Client: The target is the toxin component of a toxin-antitoxin system from Actinomycetota, and the binder is a nanobody.

Target sequence: MKIHESARKHGVADEDIVHAIDHALVIDDIGEEPDRWLVLGPDRAANMLEVVVLTTVEGTQLAIHAMRMRPAYEQLLRS

Starting nanobody: EVQLLESGGGEVQPGGSLRLSCAASGFSIDILKMSWYRQAPGKQREWVSVISYGDKTKYAESVKGRFTISRDNAKNTLYLQMSSLRAEDTAVYYCAKTIDLVVFGYTPPYTYWGQGTLVTVKP

The two are predicted to dock like this:
């Protein structure tokens, strides 16, 4: 897992981004070319994050967006 | 509560146009994969179109060049602009969101469906 500078712009620590990915509650396919996923998962303090992860052509996973999960995604956690 | 509500269906003549809307509530559609499906009487539900991250679009071969999927993120609404309609386009049209869940073995993945909106293209 690599973390692109764009994933840091909302002040989420790299360790919290990795924690949210490793403990994801939702992984949603949001696109291709490259493959992209929306990940909803907790940081180390149990705050929900939204993270966007892509897979490069070399097969490397790269976090490109991370922030506190917006309330608009909360209902996706309830099924 | 997640809900999808389609509207805009109706009767049209061959060659006509309609715009379908799908109002989403309970989640933001802005970067998510959102799809249209349709089901003609006595047929299986079939995929029509998808819009995904970066507003990239794909279409079933039977509708390419005639249908355009789009969305308005400020209104949280998905659209299907249908043109050059044919009798075989007659169907109930559904918008849909499929979610993969990573929650200890309970019903993932699953799909949210709208109630559907009927499009009838007269012979």
């Amino acid at each position: 897992m690599k973390i692109h500078e764009s994933a840091r712009k909302h002040g989420v620590a790299d360790e919290d981004i990795v924690h949210a990915i490793d403990h994801a509650l939702v992984i949603d396919d949001i696109g291709e070319e490259p493959d992209r996923w929306l990940v909803l998962g907790p940081d180390r303090a149990a705050n929900m994050l939204e993270v966007v992860v892509l897979t490069t052509v070399e097969g490397t996973q790269l976090a490109i967006h991370a922030m506190r999960m917006r309330p608009a995604y909360e209902q996706l956690l309830r099924s | 509560e997640v809900q999808l509500l389609e509207s805009g269906g109706g009767e049209v003549q061959p060659g006509g146009s309609l715009r379908l809307s799908c109002a989403a509530s309970g989640f933001s559609i802005d970067i998510l994969k959102m799809s249209w499906y349709r089901q003609a009487p006595g047929k299986q539900r079939e995929w029509v179109s998808v819009i995904s991250y970066g507003d990239k679009t794909k279409y079933a071969e039977s509708v390419k060049g005639r249908f355009t999927i789009s969305r308005d993120n400020a209104k949280n609404t998905l659209y299907l602009q249908m043109s050059s309609l044919r009798a075989e386009d007659t169907a109930v049209y559904y918008c849909a969101k499929t979610i993969d869940l990573v929650v200890f073995g309970y019903t993932p993945p699953y799909t949210y469906w709208g109630q559907g909106t009927l499009v009838t293209v007269k012979p």

What is the site like?

Consultant: It centres on a target strand, Leu25 to Gly31, that mixes hydrophobic and acidic residues, with an acidic loop and a helix bearing Tyr73 and Leu76 nearby. Numbering runs sequentially along each chain, following no antibody scheme. All structures and binding effects here are computed estimates, untested by experiment.

Client: What do D100K and F104G in CDR3 do?

Consultant: The modelled interface improves. Asp100 only grazed the strand, whereas Lys100 rests against target Ile27 and pairs with its backbone, which may outweigh binder Asp30 losing its bonds to target Arg70 and Tyr73. Position 104 makes no lasting contact either way, though its effect is not isolated. This candidate becomes the reference, on which further changes build.

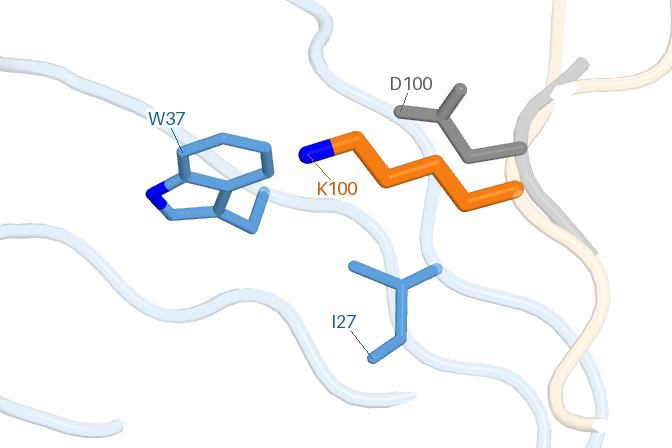
D100K near target Ile27 and Trp37, with the old side chain gray, the new one orange and target residues blue. Dashes in these pictures mark polar contacts in a single prediction; the text goes by what most predictions agree on, which may be fewer bonds.

Client: And L32Y with V102M?

Consultant: That candidate is far inferior by the score. In the reference, Leu32 in CDR1 meets target Tyr73, while Val102 covers target Ala24, Leu25 and Ile27. The larger replacements may not fit, but there is no reliable pose to inspect.

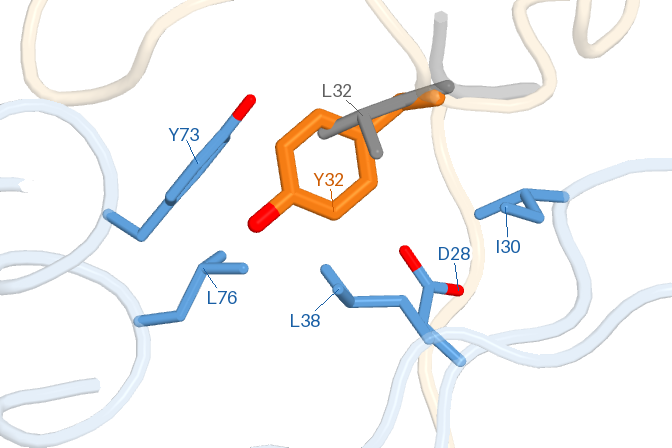
L32Y among target Ile30, Tyr73 and Leu76.

Client: What about S52Y with K100F?

Consultant: The score is essentially level, so the reference stays. In CDR2, Tyr52 turns serine's marginal contact into packing against target Gly31 and Glu32 and a hydrogen bond to the latter. Phe100 holds target Ile27 as lysine does. The added contacts bring no evident benefit.

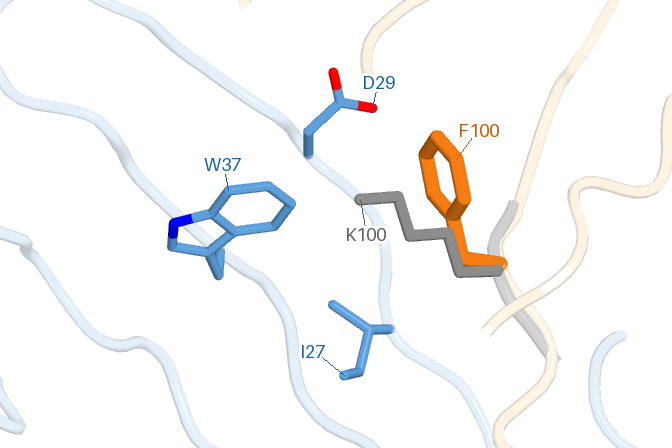
K100F beside target Ile27, Asp29 and Trp37.

Client: K33Y on its own?

Consultant: The modelled interface deteriorates sharply, leaving the pose uncertain. Lys33 in CDR1 forms salt bridges with target Asp29 and Glu32. Tyrosine is bulky and neutral, so it probably cannot satisfy this acidic patch.

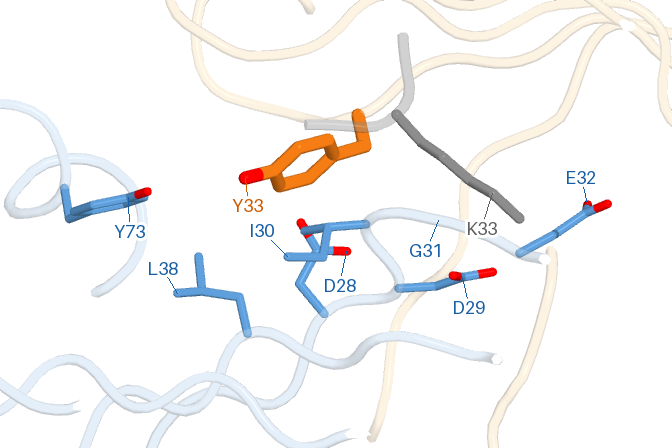
K33Y with target Asp29, Ile30 and Glu32.

Client: How do L101T and V102L fare?

Consultant: They are inferior by the score. Position 101 shifts from target Ser79 to Val26. Leu102 keeps the backbone bond to target Leu25 but stops packing against it and Ala24, and binder Lys100 loses its hold on target Ile27. Poorer strand pairing may outweigh the contacts regained around the helix.

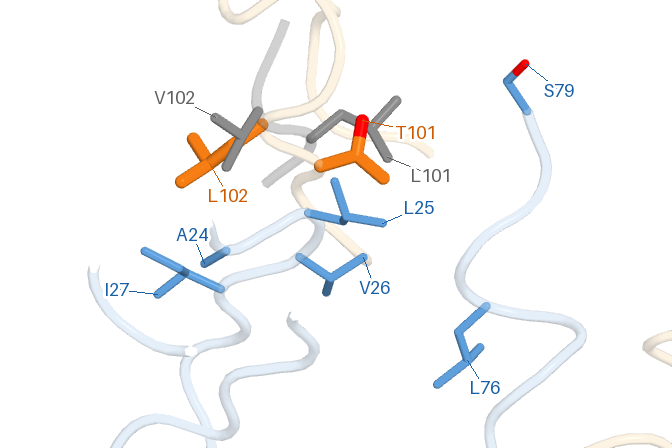
V102L and L101T along target Ala24 to Ile27, with Leu76 and Ser79.

Client: What happens with D30E and Y110K?

Consultant: The modelled interface improves, and both changes enter the reference. Binder position 30 loses its faint contact with target Tyr73, and Lys110 only skims target Ser79, where tyrosine packed. Binder Ile99 reaches target Leu76, while Lys100 loses its packing on target Ile27. These contacts do not readily explain the gain.

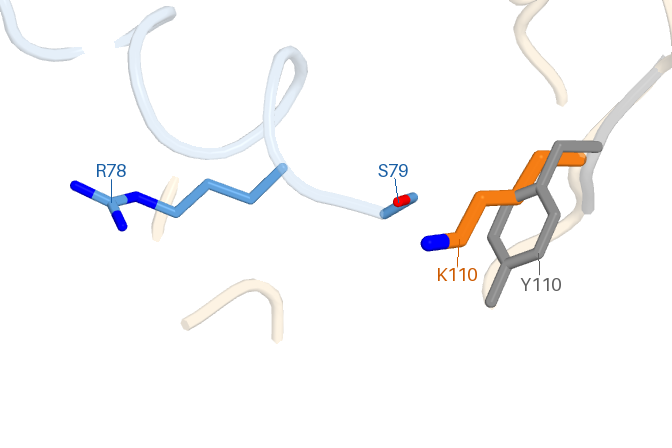
Y110K near target Arg78 and Ser79.

Client: And I31W with Y53Q?

Consultant: Here it deteriorates. Trp31 reaches target Val52 and His65, where isoleucine made little contact anywhere. Gln53 keeps the backbone bond to target Ile30 but swaps packing on Arg36 for a hydrogen bond. Binder Lys56 also loses its bonds to the backbone of target Glu32 and Glu33, so a loosened CDR2 may be the cost.

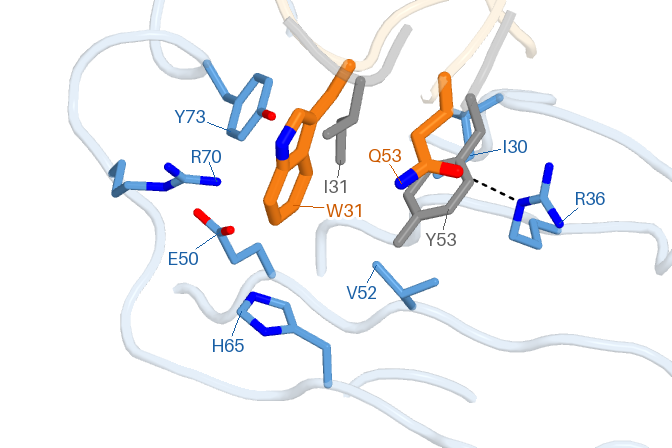
Y53Q and I31W with target Ile30, Arg36, Val52 and His65.

Client: What does P108R do?

Consultant: This candidate is superior by the score and becomes the reference. Proline had no lasting contact, and Arg108 merely brushes target Ser79, but binder Lys100 settles against target Ile27 again. Replacing a rigid proline may let CDR3 adjust, or positive charge may suit the acidic target.

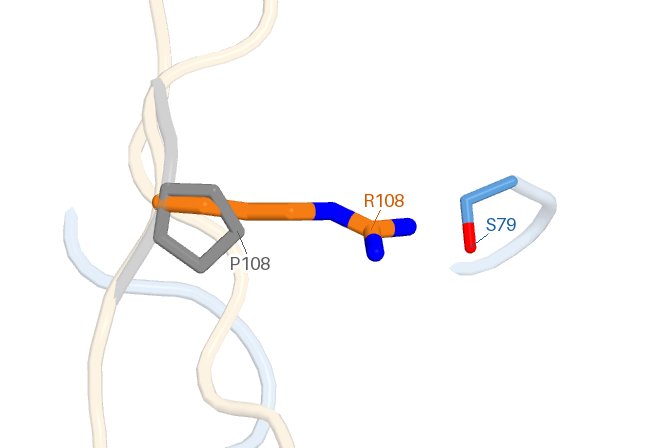
P108R near target Ser79.

Client: How about L101M?

Consultant: The score hardly moves, so leucine stays. Methionine lies against target Val26 instead of Ser79, apparently an even trade.

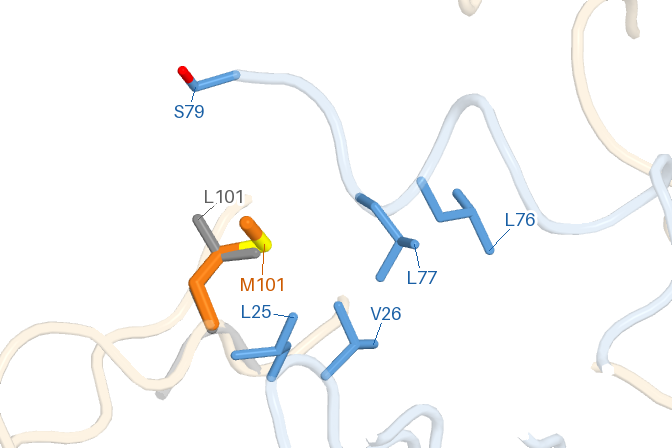
L101M with target Val26, Leu76 and Ser79.

Client: And V103S?

Consultant: It makes no appreciable difference and is not kept. Neither residue steadily engages the target, which probably explains the tolerance for a polar side chain.

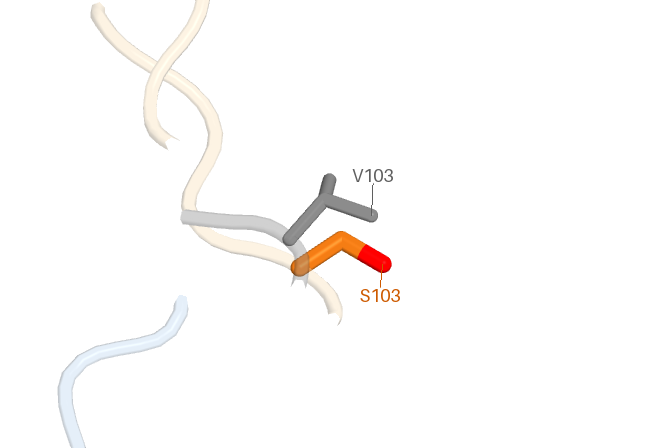
V103S, with no target residue close enough to draw.

Client: What of F27Y with Y112Q?

Consultant: The modelled interface deteriorates greatly. Tyr27 meets target Leu76 as phenylalanine does, but Gln112 gives up tyrosine's light contacts with target Gln75, Leu76 and Arg78, and binder Glu1 loses its backbone hydrogen bond to target Gln75. Either change could be unsettling the fit against the helix.

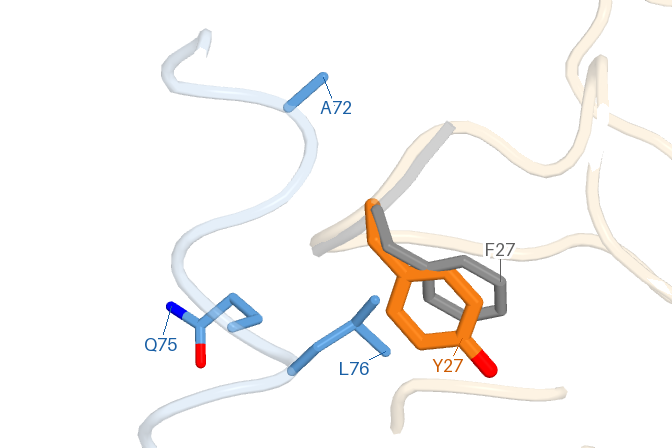
F27Y beside target Ala72, Gln75 and Leu76.

Client: K58R, in CDR2?

Consultant: It roughly ties with the reference, which stays. Both side chains form a salt bridge with target Glu32, so either positive group seems to serve.

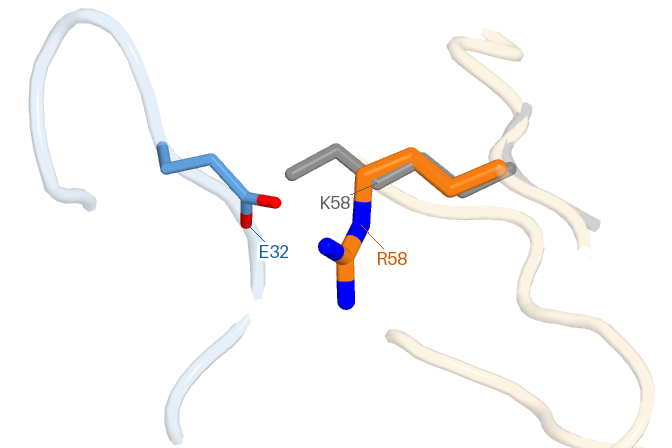
K58R with target Glu32.

Client: What about K100M?

Consultant: The modelled interface is about as good as before, and lysine is retained. Methionine preserves both the packing and the backbone bond with target Ile27, suggesting that positive charge is dispensable here.

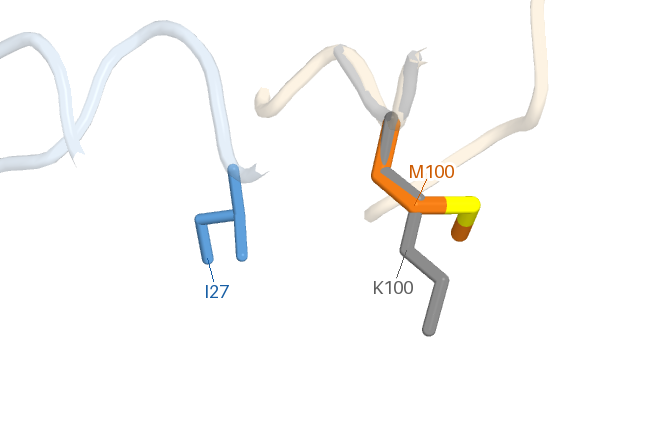
K100M beside target Ile27.

Client: And K97H with I99T?

Consultant: By the score, that pair is far inferior. Lys97 forms a salt bridge with target Asp28, which the shorter, mostly neutral histidine scarcely reaches. Thr99 hydrogen-bonds to that aspartate but gives up isoleucine's packing against it and target Val26. Both losses are plausible causes.

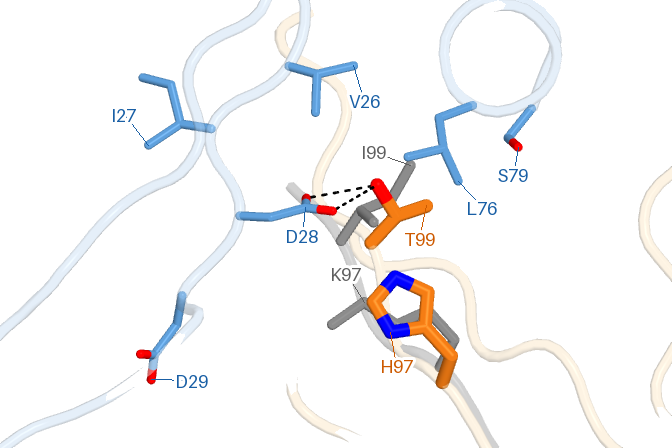
I99T and K97H near target Val26, Asp28 and Leu76.

Client: How does K100Y with G104Y compare?

Consultant: It comes out about even, and neither is carried forward. Tyr100 repeats lysine's contacts with target Ile27, while position 104 still finds no steady partner.

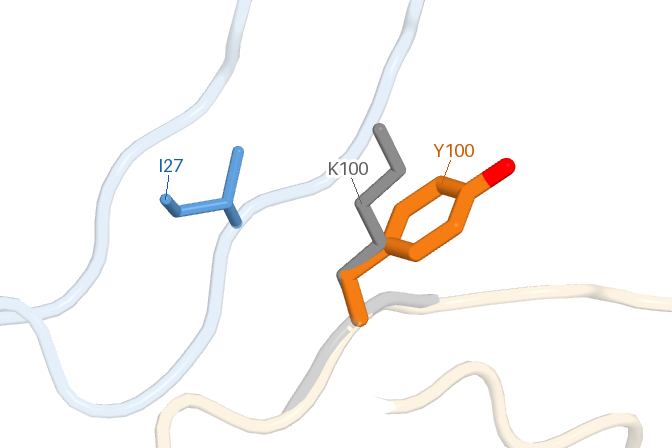
K100Y beside target Ile27.

Client: V102P with Y106R?

Consultant: The score is much the same, so the reference holds. Proline lacks the amide hydrogen for valine's bond to target Leu25, yet still covers target Ala24, Leu25 and Ile27. Compact packing may matter more than that bond. Position 106 has no lasting contact before or after.

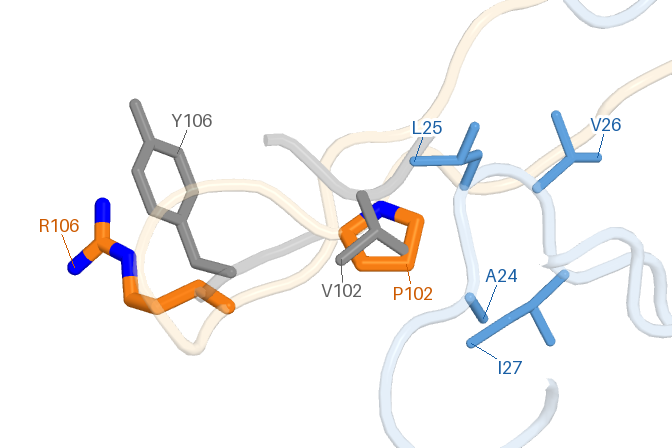
V102P and Y106R with target Ala24 to Ile27.

Client: And I31F with I99F?

Consultant: The modelled interface deteriorates markedly. Phe31 largely loses isoleucine's contact with target Ile30, while Phe99 adds target Leu76 to Val26 and Asp28. Binder Phe27 shifts from target Leu76 to Tyr73, and binder Val2 from target Gln75 to Leu76. The extra bulk may be displacing the binder along the helix.

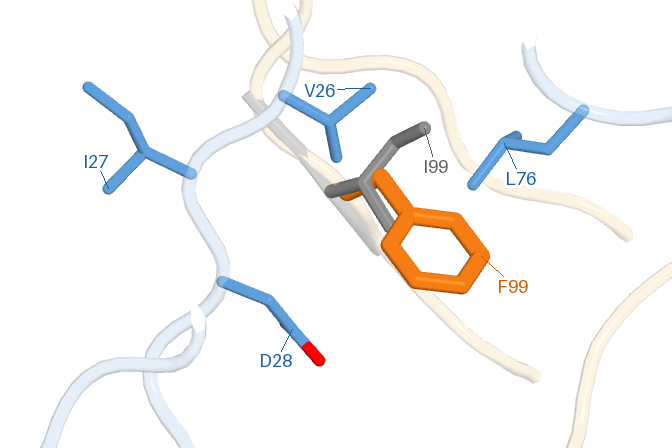
I99F among target Val26, Ile27, Asp28 and Leu76.

Client: Which design is best overall?

Consultant: The reference carrying D30E, D100K, F104G, P108R and Y110K. It is far superior to the start by the score, and its interface is predicted with confidence.

Final sequence: EVQLLESGGGEVQPGGSLRLSCAASGFSIEILKMSWYRQAPGKQREWVSVISYGDKTKYAESVKGRFTISRDNAKNTLYLQMSSLRAEDTAVYYCAKTIKLVVGGYTRPKTYWGQGTLVTVKP

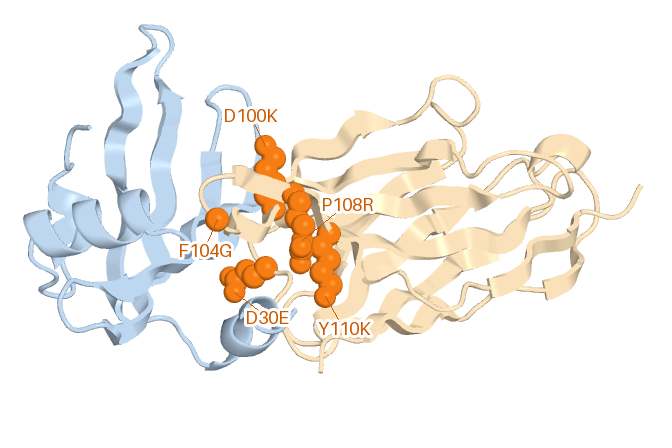
The final complex, with the target pale blue, the binder pale orange and side chains that differ from the start as orange spheres.

Client: So what does this target want from a binder?

Consultant: The predictions favor positive side chains facing its acids: binder Lys33 at target Asp29 and Glu32, Lys97 at target Asp28, and lysine or arginine at 58 for target Glu32. They also favor backbone pairing with the strand, from Tyr53 to target Ile30 and from position 100 to target Ile27, where lysine, methionine and aromatic residues all appear acceptable.

Around these, they favor snug hydrophobic packing: binder Ile31, Ile99 and a compact residue at 102 on the strand, with Phe27 and Leu32 on the helix. Binder positions 103, 104 and 106 look permissive.

They disfavor tyrosine at binder position 33. Extra bulk at 31, 32, 99 or 102, loss of the charge at 97 or the packing at 99, and the replacements at 27, 53 and 112 also look risky, although that evidence comes from paired changes.